Designing an antibody Fv against ferrous iron transport protein A

Our target was ferrous iron transport protein A from Clostridia, possibly just one domain of it: MRHIEKECTLNRLANGESGVVERIELTGRTKRRLIEMGITPGTQVYVRKRAPLGDPIEIMLRGYTLTIRGEDAMHIHVKGGDR

We started from this pair of heavy and light variable domains: VH: EVQLVQSGAEVKKPGASVKVSCKASGYTSDEYLIYWVRQAPGQGLEWIGEILPLIGKTNFNEKFKSRATLTVDTSTSTAYLELSSLRSEDTAVYYCARGDIMEYWGQGTLVTVSS VL: DIQMTQSPSSLSASVGDRVTITCKASQNIFNLLAWFQQKPGKAPKGLIRSAKTLESGVPSRFSGSGSGTDFTLTISSLQPEDFATYYCQQNANLPLTFGQGTKVEIK

Residues are numbered sequentially along each chain, not by an antibody scheme. Every structure and binding change you will hear about was predicted by computation, and none was observed in an experiment.

Let me show you the site. The heavy chain met the target's helical Lys31, Ile35 and Glu36, the stretch from Thr40 to Gly42, and Val20 and Lys79. The light chain lay across strands carrying the target's Ser18, Gln44, Tyr46 and Met60. Both chains reached a target loop at Arg62. Each new design was built on the best so far, the incumbent, and compared with it.

1. We began with heavy E31I, I55L and D100G. Glu31 had formed a salt bridge with the target's Lys31 and touched Pro41, while Ile55 had rested against Glu36. Asp100 had contacted Val20 and Gly42 and paired with Lys79. With the incumbent as the baseline, the mutations sharply lowered predicted affinity. The complex could not be modelled reliably. Removing acidic partners of the target's lysines was a plausible cause, though we could not separate the three changes.

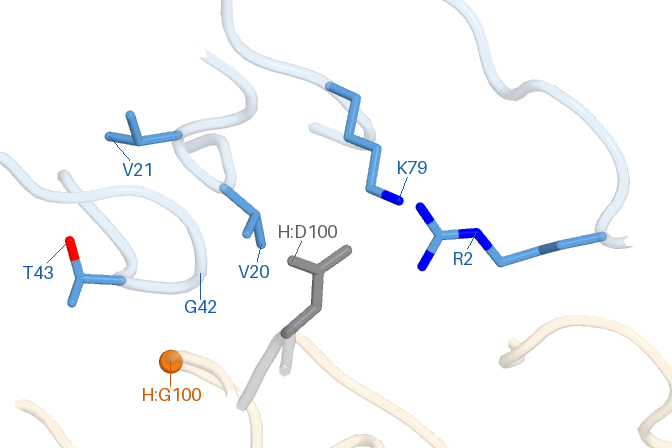
Heavy D100G is laid onto the earlier design's pose near the target's Val20, Gly42 and Lys79, with the old side chain gray, the new one orange and target residues blue. Each close-up shows one of several predicted models, with close polar atoms joined by dashes; only those that persist from model to model count as bonds in the text.

2. Next came light L94E, in CDR-L3, where the leucine had leaned against the target's Arg62. With this mutation, the binder ended up binding far worse in the prediction. No trustworthy pose emerged. You might expect glutamate to suit an arginine, but heavy Glu50 already paired with Arg62. Another acid may have paid the cost of shedding water for little return.

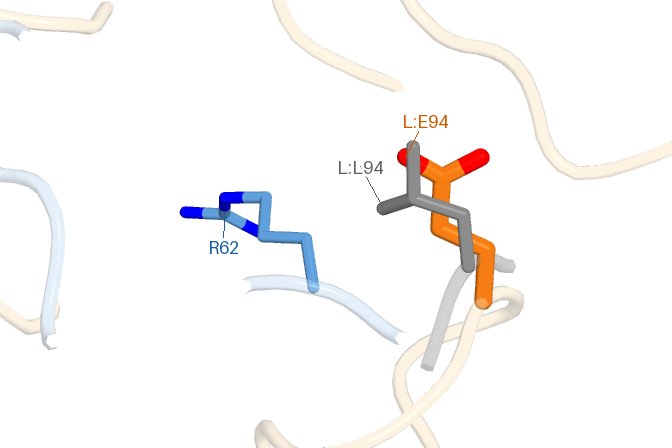
Light L94E is shown with the target's Arg62.

3. Light L94Y put an aromatic ring in place of that same leucine beside the target's Arg62. The computed effect on binding was strongly unfavorable. Again the binder's placement was uncertain. Tyrosine can stack with arginine, but this spot may have lacked room for a large, rigid ring.

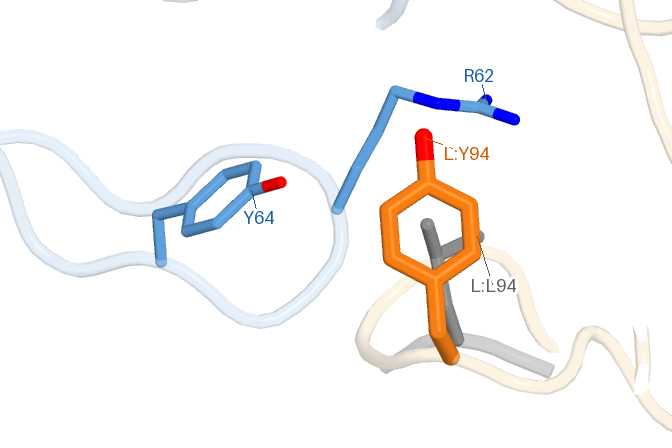
Light L94Y is laid onto the earlier design's pose beside the target's Arg62 and Tyr64.

4. This design combined heavy Y35E and N59Y with light T53S. Tyr35 had grazed the target's Gly42, Thr43 and Arg62, Asn59 had made no lasting contact, and Thr53 had brushed Glu5, Gly81 and Asp82. Together they kept predicted affinity near the incumbent's, and we did not retain them. Glu35 found no consistent partner, Tyr59 skimmed Arg62, and Ser53 skimmed His3, Gly80 and Asp82. Heavy Glu31 and Leu52 gained contact with the target's Ile35, while light Arg49 lost its salt bridge to Glu5. Those shifts may have cancelled out.

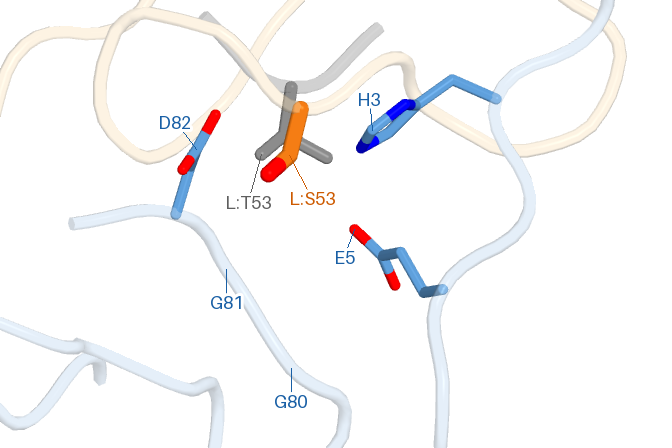
Light T53S is shown near the target's His3, Glu5, Gly80, Gly81 and Asp82.

5. Then came heavy I55V with light S50G and L94N. Ile55 had touched the target's Glu36, Ser50 had hydrogen-bonded to Ser18 and Gln44, and Leu94 had met Arg62. The resulting binder was expected to bind much more weakly. It had no dependable pose. Glycine removed a bonding hydroxyl, and valine and asparagine each offered less nonpolar surface, so any of them could have contributed.

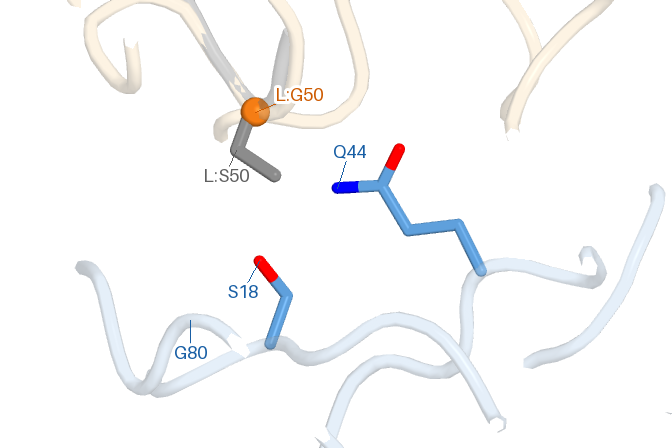
Light S50G is shown with the target's Ser18, Gln44 and Gly80.

6. Heavy I55L and I101V were two conservative mutations. Ile55 had lain against the target's Glu36, and Ile101 against Val20 and Gln44, with a backbone hydrogen bond to Gly42. The predicted effect on binding was favorable, and this design became the incumbent. Leu55 now reached the target's Ile35 as well as Glu36. Val101 kept the backbone bond but gave up its other contacts, and light Asn91 gained a hydrogen bond to Gln44. Leucine's branching may have fitted the helix better, although neither mutation was tested alone.

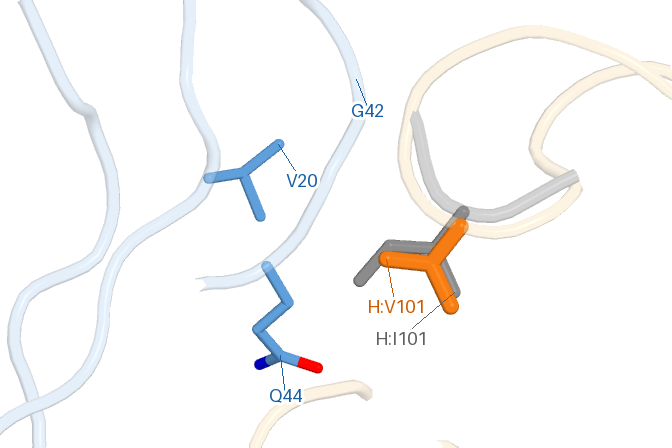
Heavy I101V is shown with the target's Val20, Gly42 and Gln44.

7. Here we had heavy L33Y with light L33F and K52S. Heavy Leu33 had only brushed the target's Thr40, Thr43 and Arg62. Light Leu33 had made no persistent contact, and Lys52 had touched Asp82. Against the incumbent, these mutations raised predicted affinity greatly, and all three were carried forward. Heavy Tyr33 settled against Arg62, while neither new light residue held a target contact. Light Phe30 gained contact with Arg48, Leu32 with Met60 and Leu94 with Gly63, though Ala92 lost its backbone bond to Gly63. An aromatic ring against arginine was an appealing explanation, but the light mutations could also have helped by reshaping their loops.

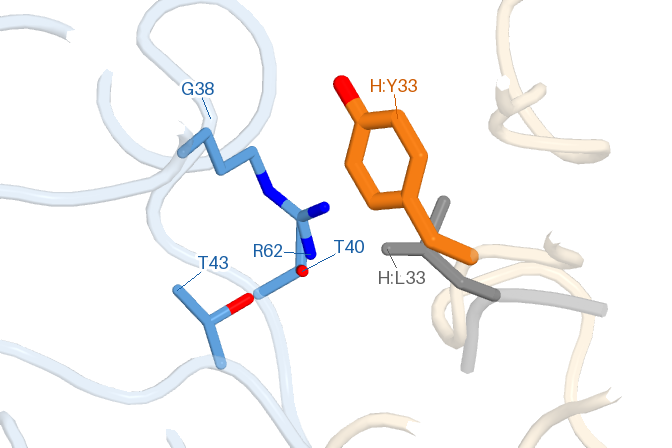
Heavy L33Y is shown among the target's Gly38, Thr40, Thr43 and Arg62.

8. Heavy Y35R, L55A and D100L came together. By now Tyr35 hydrogen-bonded to the target's Arg62, and Leu55 lay along Arg32, Ile35 and Glu36. Asp100 touched Val20 and paired with Lys79. In the computation, the binder ended up binding far worse. The model could not place it with confidence. Less coverage of the helix, a lost acid and a new arginine near the target's own were all possible reasons.

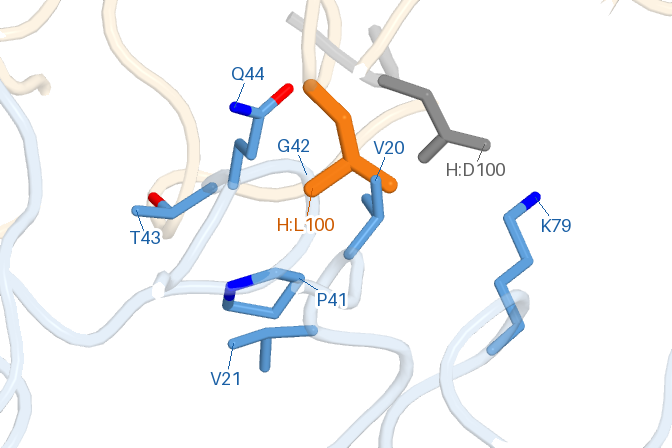
Heavy D100L is laid onto the earlier design's pose near the target's Val20, Gly42, Gln44 and Lys79.

9. Heavy Y32N replaced the CDR-H1 tyrosine that had covered the target's Pro41 and Gly42. Its modelled effect on binding was severely unfavorable. No convincing complex was found. Proline and glycine offer a ring a shallow surface to lie on, and small, polar asparagine probably could not cover it.

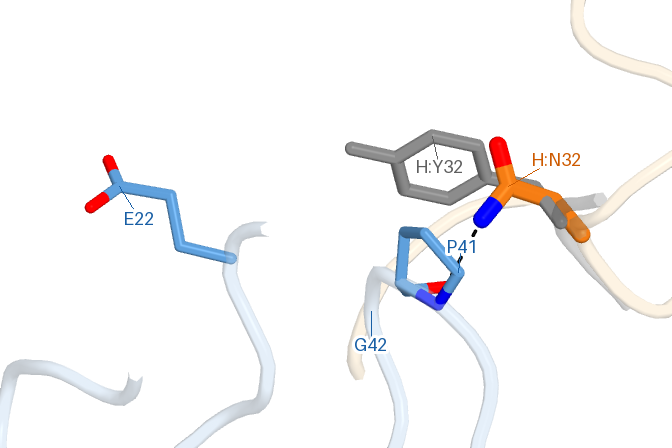
Heavy Y32N is shown with the target's Glu22, Pro41 and Gly42.

10. The next design paired heavy Y33L with D100S. Tyr33 had rested against the target's Arg62, and Asp100 had met Val20 and formed the salt bridge to Lys79. Relative to the incumbent, the pair cut predicted affinity steeply. The pose was unresolved. Both the ring and the charge may have mattered, but their costs could not be told apart.

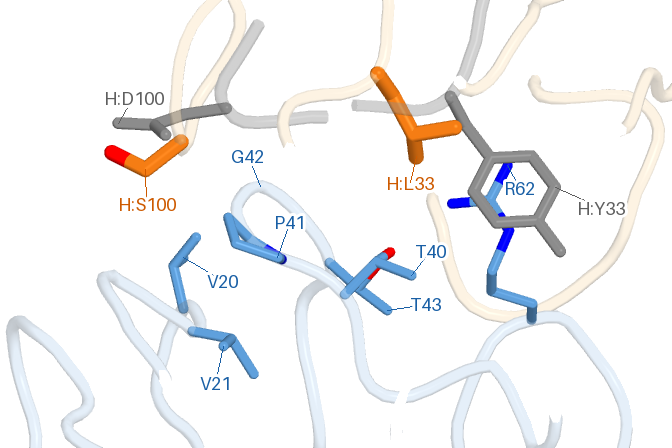
Heavy D100S and Y33L are shown near the target's Val20, Thr40, Gly42, Thr43 and Arg62.

11. Light F30L changed the CDR-L1 phenylalanine that had spanned the target's Tyr46, Arg48 and Met60. As for this mutation, it left a binder predicted to bind much worse. Leu30 still touched Tyr46 and Met60 but no longer Arg48. Hydrophobicity alone seemed insufficient, perhaps because a broad, flat ring fitted this strand surface more closely.

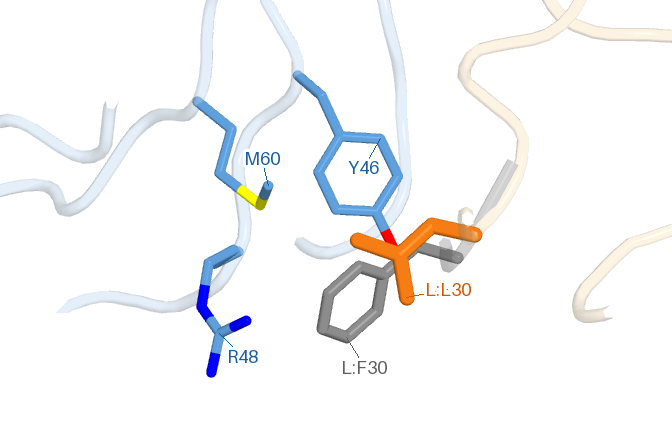
Light F30L is shown against the target's Tyr46, Arg48 and Met60.

12. Heavy Y35K replaced the tyrosine that had hydrogen-bonded to the target's Arg62. The computed effect on binding was favorable, giving us a new incumbent. Lys35 itself only grazed Arg62, and the larger change was in CDR-H3. Heavy Asp100 left the target's Val20 and Lys79, took over the backbone bond to Gly42 from Val101, touched Thr43 and bonded to the backbone of Gln44. Lysine may have helped indirectly by reseating that loop. Glutamate and arginine here had brought no gain, though both had come with other mutations.

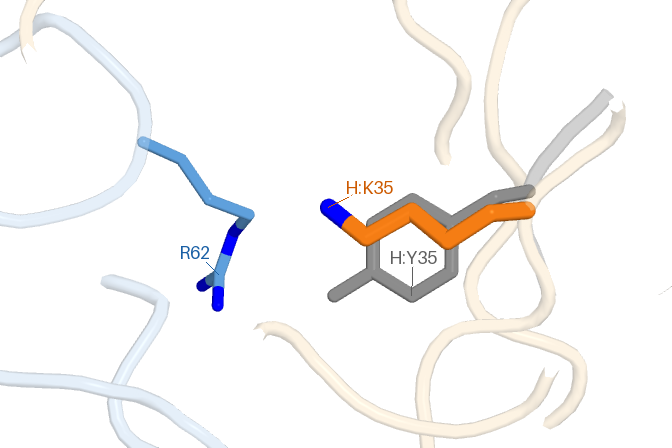
Heavy Y35K is shown with the target's Arg62.

13. Light L94T returned us to the leucine lying against the target's Arg62. It held predicted affinity at about the baseline, so the incumbent stayed. Thr94 made only a glancing contact with Arg62, light Leu32 lost Met60, and light Asn91 lost its bond to Gln44. The contacts did not explain this tolerance. Threonine may have been acceptable because it avoided glutamate's charge and tyrosine's bulk.

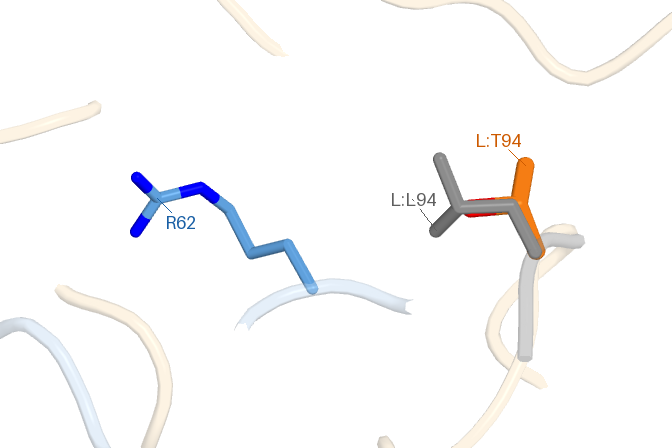
Light L94T is shown with the target's Arg62.

14. We then came to heavy Y33H with D100L. Tyr33 had contacted the target's Arg62. Asp100, in its new seat, had bonded to the backbone at Gly42 and Gln44, touched Thr43 and formed a salt bridge with Arg62. The binder ended up with far weaker predicted binding. No reliable arrangement was obtained. Leucine could not reproduce the aspartate's side-chain bonds, and histidine offered a smaller ring, so the pair probably loosened the hold on Arg62.

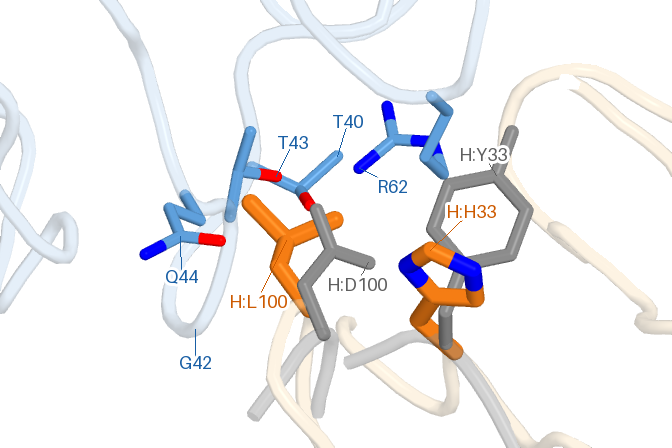
Heavy D100L and Y33H are laid onto the earlier design's pose by the target's Thr40, Gly42, Thr43, Gln44 and Arg62.

15. Heavy L54I came with light S50K and T53P. Leu54 had rested against the target's Ile35, Ser50 had bonded to Ser18 and Gln44, and Thr53 had brushed Gly80. The net predicted effect on binding was essentially nil, and we kept the incumbent. Ile54 only skimmed Arg32 and Ile35, Pro53 skimmed Glu5, and light Leu94 lost Arg62. Meanwhile Lys50 contacted the target's Asp82 and Arg83, bonding to the latter's backbone, and light Asn31, Arg49 and Ser52 made polar contacts with Asp82. This new hold on the target's tail may have offset the losses.

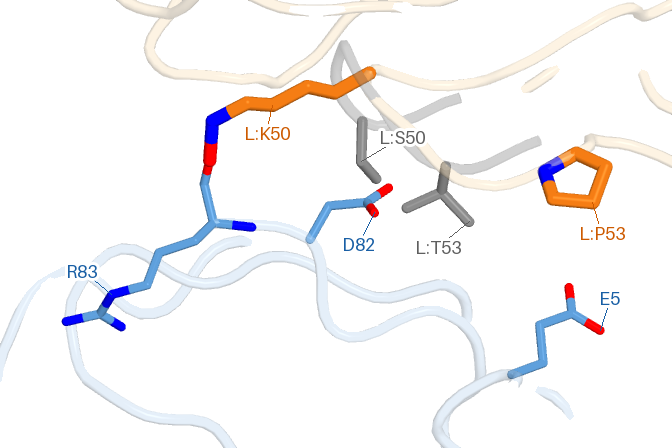
Light S50K and T53P are shown with the target's Glu5, Asp82 and Arg83, with the old binder laid onto the new pose.

16. Light L32K changed the leucine that had nestled among the target's Gln44, Tyr46 and Met60. Measured against the incumbent, it lowered predicted affinity drastically. Lys32 bonded to the backbone of Gln44 and still touched Tyr46, but lost Met60. Light Asn31 switched its bond from the target's Gly16 to Ser18, light Ser50 lost Ser18, and light Leu94 lost Arg62. The new bonds probably could not repay putting a charge into a largely nonpolar patch.

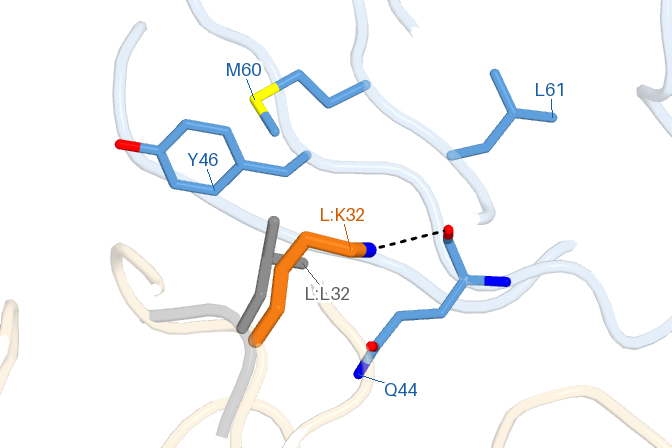
Light L32K is shown with the target's Gln44, Tyr46, Met60 and Leu61.

The best design overall was the twelfth, which carried heavy L33Y, Y35K, I55L and I101V, plus light L33F and K52S. It had a confidently modelled interface and was predicted to bind far better than the start: VH: EVQLVQSGAEVKKPGASVKVSCKASGYTSDEYYIKWVRQAPGQGLEWIGEILPLLGKTNFNEKFKSRATLTVDTSTSTAYLELSSLRSEDTAVYYCARGDVMEYWGQGTLVTVSS VL: DIQMTQSPSSLSASVGDRVTITCKASQNIFNLFAWFQQKPGKAPKGLIRSASTLESGVPSRFSGSGSGTDFTLTISSLQPEDFATYYCQQNANLPLTFGQGTKVEIK

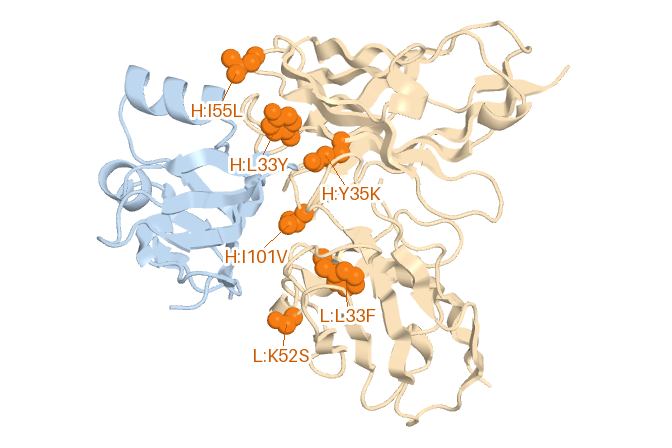
The whole final complex is shown with the target pale blue, the binder pale orange and the side chains that differ from the start as orange spheres.

So what did this target want? The predictions favored aromatic rings at heavy 32, over the target's Pro41 and Gly42, and at light 30, against Tyr46 and Met60, with nonpolar leucine beside it at light 32. Single mutations supported each of these. They also favored lysine over tyrosine at heavy 35, and a compact, uncharged leucine or threonine at light 94, beside the target's Arg62.

With less certainty, since the mutations came in groups, they favored tyrosine at heavy 33 against Arg62, leucine at heavy 55 along the helix, and aspartate at heavy 100. Every design lacking that aspartate was predicted to bind far worse. Around this core, the best design paired heavy Glu31, heavy Glu103 and light Arg49 with the target's Lys31, Lys79 and Glu5, respectively. The changes to avoid, on these predictions, were shrinking the key rings, putting lysine at light 32, and placing an acid or a bulky ring at light 94.